Interviewer: The target is a ketoreductase (KR) domain-containing protein from leotiomyceta.

Target sequence: MAALFRFPGVAFITGAGGTGIGAAVAKGFARSGCSRIAITDINKKALQSTRDAILDINPNAQVTSRDGDVADDMFVDSLARDISKTFSRLDYAVNCAGILGNDLRSTEMDVSAFDKINNVNYKGTWLISRAAIAQMLRQEPLSEHPELRGAVVNIASQLGIVARPGASECLP

Starting binder: SDDDAIEAIVDLVFDLFEMARNAKDRLAPGIRVDQLRLEVSIDSDGYARAAVRDPDGRVIASDTNV

In silico complex, binder last:
Amino acid sequence: MAALFRFPGVAFITGAGGTGIGAAVAKGFARSGCSRIAITDINKKALQSTRDAILDINPNAQVTSRDGDVADDMFVDSLARDISKTFSRLDYAVNCAGILGNDLRSTEMDVSAFDKINNVNYKGTWLISRAAIAQMLRQEPLSEHPELRGAVVNIASQLGIVARPGASECLP
Amino acid sequence: SDDDAIEAIVDLVFDLFEMARNAKDRLAPGIRVDQLRLEVSIDSDGYARAAVRDPDGRVIASDTNV
């Protein structure tokens, strides 16, 4: 099959605003033939920029965007209902909201501030994962992925460290 | 550059979804595909790793950006 069928399902990316990893993942889905994409971020303008970039890459994409705090359970419930209403399914969820986005290597943090940030980010990851899995369990697998009803990817980074450039390699 | 590093992480995310699709033959007895956890982690040296883990934390497939 052509590369355009790599990701035919519905993608959902948190932390998708701006120019970081979440925005890049969302744009990567658009480049990979995904035409149904949900994005969220706490920053409304940053999220709009990512939405516009997705549509630049794939003008036929259906994009739903909601700004809000993923640590707010009422927001996450509302967001999950919007995705279900719009797309009726969810296949690929990527949690990027637990990445702080700022380069923490240039800023010292006391333990108390670090603990608060991590607790909020972990709650948001947990809420998003729970909602995504609930939708995935209600749906039949895509014929392209008959072994899997969906998947959630969590991205974790130690203290704002940016990954070193390198080639991705297939492992046996 | 930072753009190159971000693109490498994006590639690992997409490799994770492909690895999850193909994980069935690698499962320990009694482990189902729906029990797997998918993670990209970035260590203090900036090296990223994608891993598919079973509920016991065992890595059953992985990829790196180095």

Designer: Every structure and binding change here is a computational prediction, unconfirmed by measurement.

Interviewer: Binder strand residue I42 pairs its backbone with target A156 and Q158 and rests against S157 and I161; loop residue N65 has no lasting contact. What's the predicted effect of I42V/N65V on binding?

Designer: Negative. No reliable pose emerges. Valine may fill the space at 42 less well, but either mutation could be responsible.

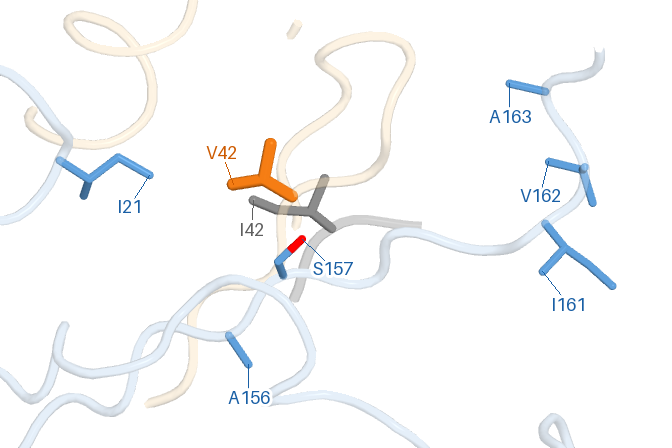
I42V near target A156, S157 and I161, with the old side chain gray, the new one orange and target residues blue. These views use one predicted model apiece and draw its polar contacts as dashes; the text goes by what most predictions agree on, which may be fewer bonds.

Interviewer: Binder helix residue R21 touches target F7 and hydrogen-bonds to H145 and R6's backbone. Strand residue L38 touches target V153 and pairs with N154. Would R21L/L38P bind weaker or stronger than the baseline?

Designer: Weaker, the prediction says, with uncertain placement. Leucine lacks arginine's hydrogen-bonding side chain, and proline lacks the backbone NH used in strand pairing, so both could hurt.

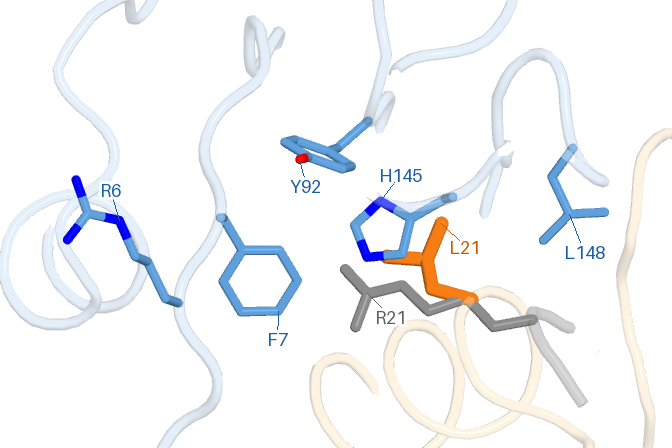
R21L near target R6, F7 and H145.

Interviewer: On the binder's helix, E18 forms a salt bridge with target R6; Y47, on its second strand, has no persistent partner. Is E18A/Y47E predicted to strengthen or weaken binding?

Designer: Predicted to weaken it. The geometry is unresolved, though alanine's inability to form that bridge may contribute.

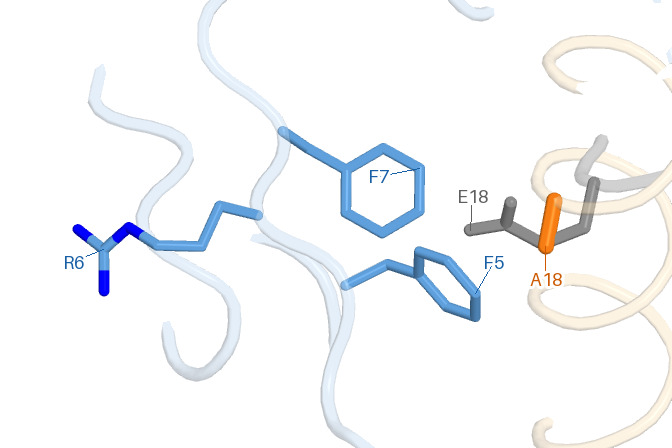
E18A near target F5, R6 and F7.

Interviewer: Binder strand residue D43 grazes target Q158, and loop residue D45 grazes target R164. If I order D43M/D45W, should I expect better or worse binding?

Designer: Worse; predicted binding drops. Without a dependable pose, the contacts don't explain why. The starting design remains the baseline.

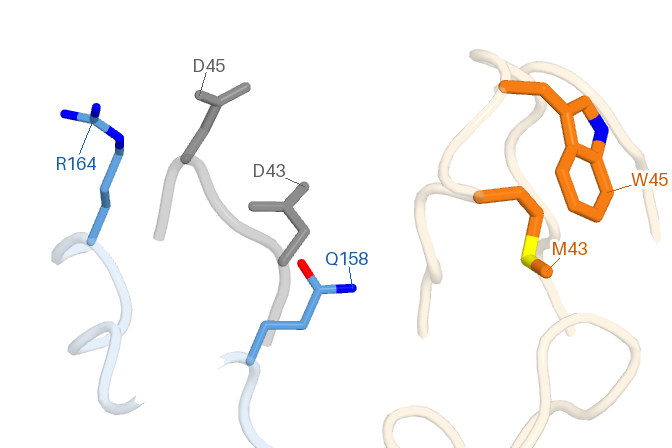
D43M/D45W laid onto the earlier pose, near target Q158 and R164.

Interviewer: Along the binder's first strand, E39 brushes target N154 and A156, and S41 brushes A156. What's the predicted effect of E39T/S41V?

Designer: Positive, so this becomes the baseline. The binder shifts, with T39 just reaching target N154 and V41 skimming A156 and Q158. Such faint contacts explain little. Both new residues are beta-branched, which may steady the strand that pairs with the target.

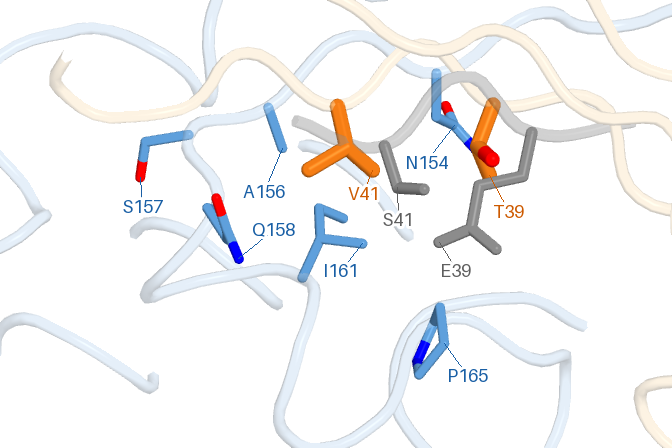
E39T/S41V near target N154, A156 and Q158.

Interviewer: Binder helix residue E7 forms a salt bridge with target R31, while strand residue R37 has no stable contact. Would E7Q/R37M bind weaker or stronger?

Designer: Far weaker, by prediction. Q7 only grazes target R31, and M37 finds no lasting partner. Losing the charge pair is a plausible cause, though not an isolated one.

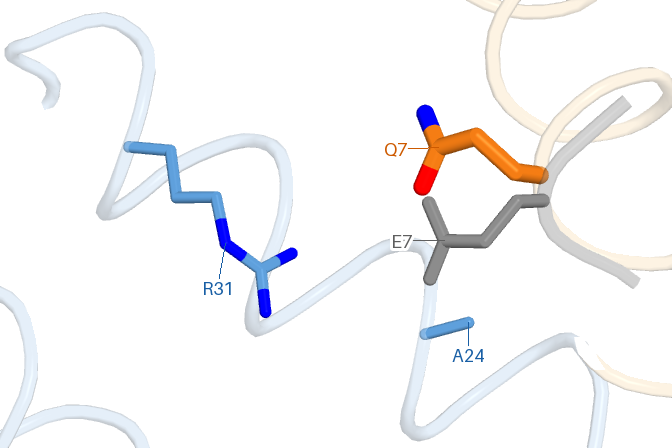
E7Q near target A24 and R31.

Interviewer: In the binder's helix, L16 rests on target V153 and A20 just reaches target L148. Is L16A/A20K predicted to strengthen or weaken binding?

Designer: Predicted to strengthen it greatly, and both mutations join the baseline. A16 only brushes V153, while K20 lies against target L148 and A151 and hydrogen-bonds to G150's backbone. Lysine probably suits this spot because its hydrocarbon stem covers nonpolar residues while its amine reaches a carbonyl, though L16A may also contribute. Elsewhere, binder D34 gains target L148 and R149, binder V13 gains target V25, and binder V40 loses target I155.

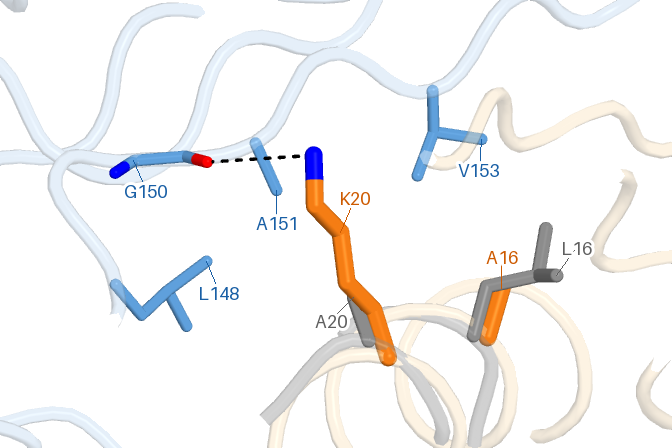
L16A/A20K near target L148, G150, A151 and V153.

Interviewer: Binder loop residue D34 now touches target L148, R149 and L171, hydrogen-bonding to the backbones of R149 and L171. Binder R37 lies against target E169 and C170. Would D34W/R37W be a better or worse binder to order?

Designer: Much worse; predicted binding drops sharply, and no clear pose emerges. The bulky tryptophans may crowd these target loops.

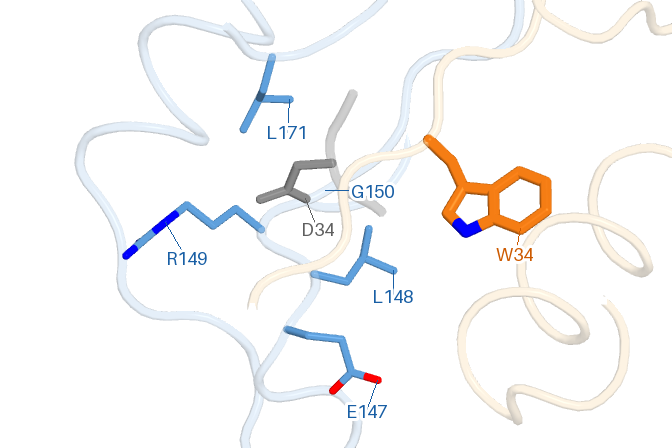
D34W laid onto the earlier pose, near target L148, R149 and L171.

Interviewer: Binder D34 holds those loops, and V41 skims target A156, S157 and Q158. What's the predicted effect of D34E/V41S?

Designer: Strongly negative. E34 forms a salt bridge with target R149 but loses aspartate's hydrogen bonds, and S41 grazes A156. Binder K20 and R21 lose their bonds to the target backbone, though R21 gains one to H145. The longer glutamate may fit poorly despite keeping the charge.

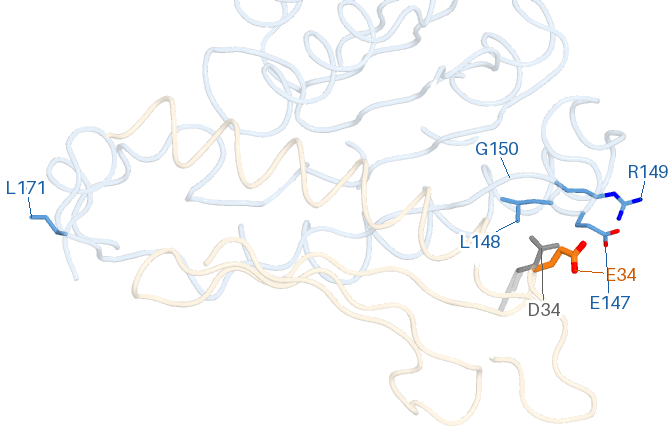
D34E near target L148, R149 and L171.

Interviewer: On the binder's strand, R37 meets target E169 and C170, and D43 now rests on target Q158. Would R37I/D43S bind weaker or stronger?

Designer: Much weaker is the expectation. The binder sits differently, with I37 brushing target V153 and N154, and S43 brushing E147 and R149. The original charged residues may help set its orientation.

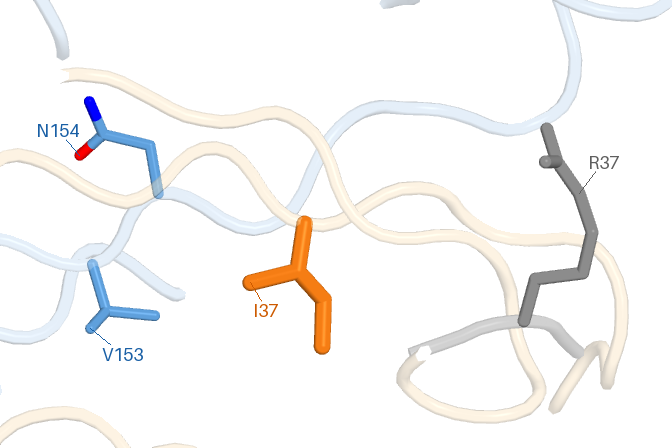
R37I near target V153 and N154, with the old binder laid onto the new pose.

Interviewer: Binder helix residue V10 nestles against target A24 and V25. R21 touches target F7 and H145 and bonds to R6's backbone. Is V10L/R21L predicted to strengthen or weaken binding?

Designer: Predicted to weaken it greatly, leaving no trustworthy pose. Leucine may be too large at 10, and at 21 it cannot keep the side-chain hydrogen bond.

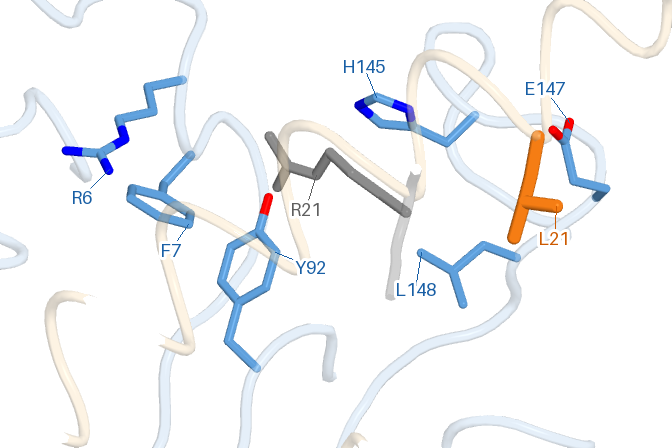
R21L laid onto the earlier pose, near target R6, F7 and H145.

Interviewer: R21Q/V41S replaces that same arginine and the valine skimming target A156 through Q158. If I order it, should I expect better or worse binding?

Designer: Neither; predicted binding is about the same, and the baseline stays. Q21 lies against target H145 and L148, S41 grazes A156, and binder E18 gains target F7. The bond to R6's backbone therefore seems dispensable, perhaps offset by the new contacts. This also hints that D34E drove the D34E/V41S loss.

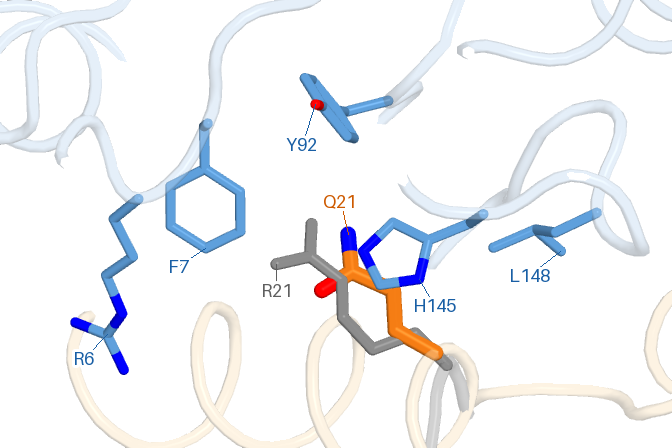
R21Q near target F7, H145 and L148.

Interviewer: Binder helix residue F14 sits against target F7, G28 and F29, while R21 meets target R6, F7 and H145. What's the predicted effect of F14S/R21Y?

Designer: Strongly negative. In a different pose, S14 has no lasting contact and binder Y21 touches target I21. Removing the phenyl ring probably leaves a hydrophobic patch uncovered, although tyrosine may contribute.

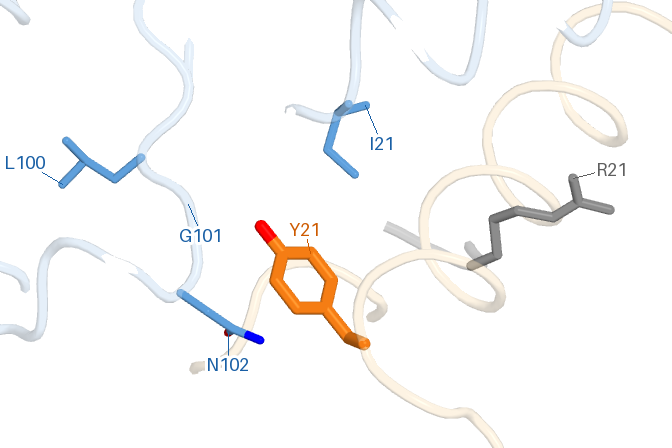
R21Y near target I21 and L100, with the old binder laid onto the new pose.

Interviewer: R21L/D34T changes that binder arginine and the aspartate holding target L148, R149 and L171. Would it bind weaker or stronger?

Designer: Far weaker, as modelled, with no settled placement. Branched threonine may disturb the loop contacts, but its effect can't be separated from leucine's.

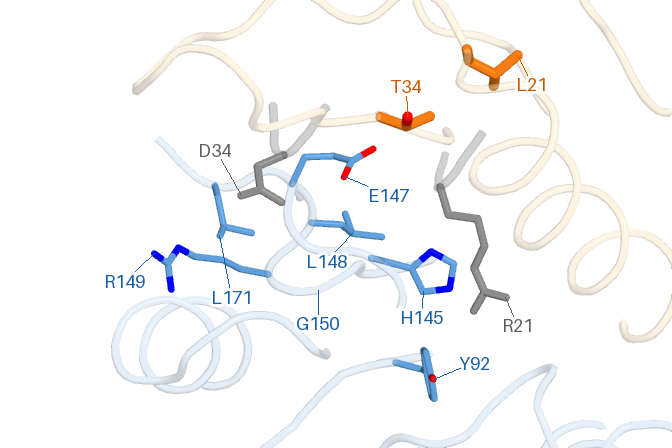
R21L/D34T laid onto the earlier pose, near target H145, R149 and L171.

Interviewer: Binder E7 pairs with target R31, and binder K20 engages target L148, G150 and A151. Is E7Q/K20M predicted to strengthen or weaken binding?

Designer: Predicted to weaken it greatly. The pose is uncertain, but glutamine lacks the charge for the salt bridge and methionine lacks the amine for G150, so both could matter.

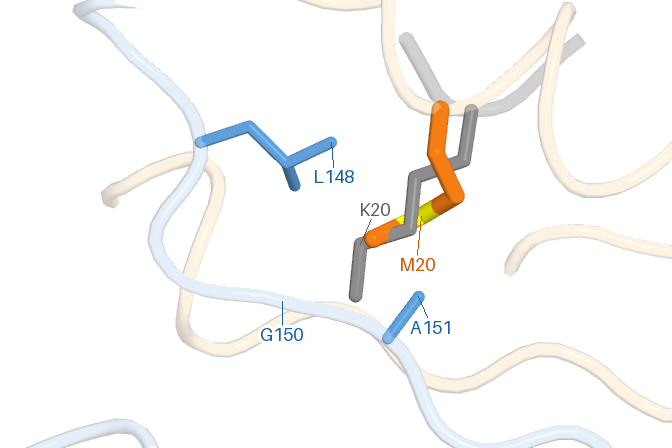
K20M near target L148, G150 and A151.

Interviewer: Binder I42 now touches target I155 and pairs with A156, while R21 still meets target R6, F7 and H145. Would R21L/I42Y be better or worse to order?

Designer: Much worse; predicted binding falls steeply. L21 rests on target H145 and L148, but Y42 has no steady partner. Binder E7 loses its salt bridge, and D34 its bond to target R149. Since Q21 makes similar contacts without an overall penalty, the bulky tyrosine is suspect, though every mutant containing R21L also fares worse.

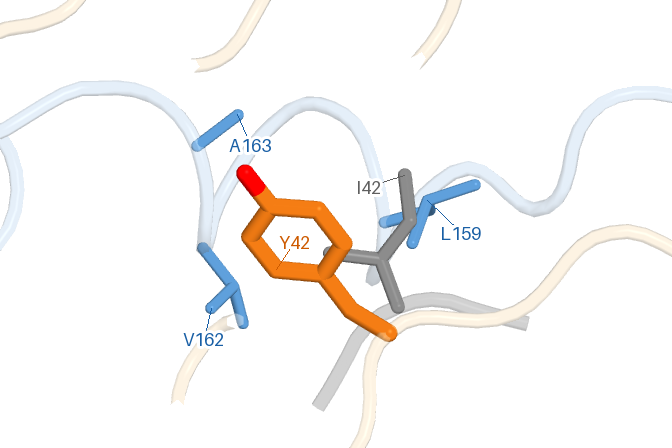
I42Y near target L159, V162 and A163, with the old binder laid onto the new pose.

Interviewer: Which design is best overall?

Designer: L16A/A20K/E39T/S41V, which has a confidently modelled interface and is predicted to bind far better than the start.

Final binder: SDDDAIEAIVDLVFDAFEMKRNAKDRLAPGIRVDQLRLTVVIDSDGYARAAVRDPDGRVIASDTNV

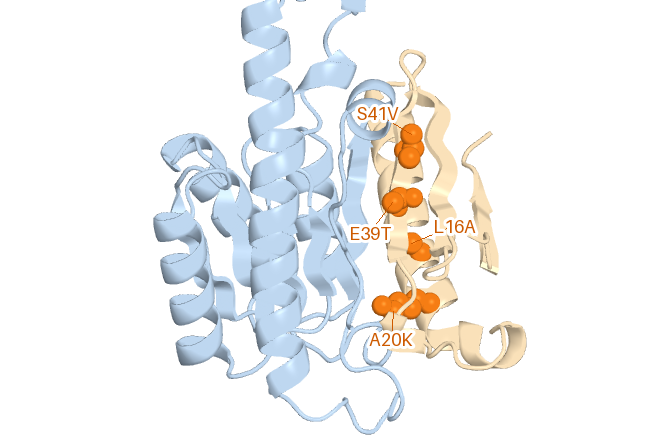
The final complex, with the target pale blue, the binder pale orange and side chains that differ from the start as orange spheres.

Interviewer: What does this target want from a binder?

Designer: The predictions favor a helix with a hydrophobic face: aliphatic I6, I9, V10 and V13 cover the target around I21, V25 and V94, while aromatic F14 and F17 meet target F7 and F29. Acidic binder residues at 7 and 18 pair with target R31 and R6. Lysine at 20, alongside alanine at 16, reaches the backbone of the target's L148 loop, as does a short aspartate at 34.

They also favor a binder strand whose L38, V40 and I42 pair with target N154 and A156, with beta-branched residues at 39 and 41 and charged R37 and D43 retained. Glutamine at 21 with serine at 41 is tolerated.

They disfavor neutralizing the helix's interface acids, shrinking F14, enlarging V10, replacing D34 or I42, and placing proline in the strand or leucine at 21. Because the mutations come in pairs, each single-position preference remains an inference.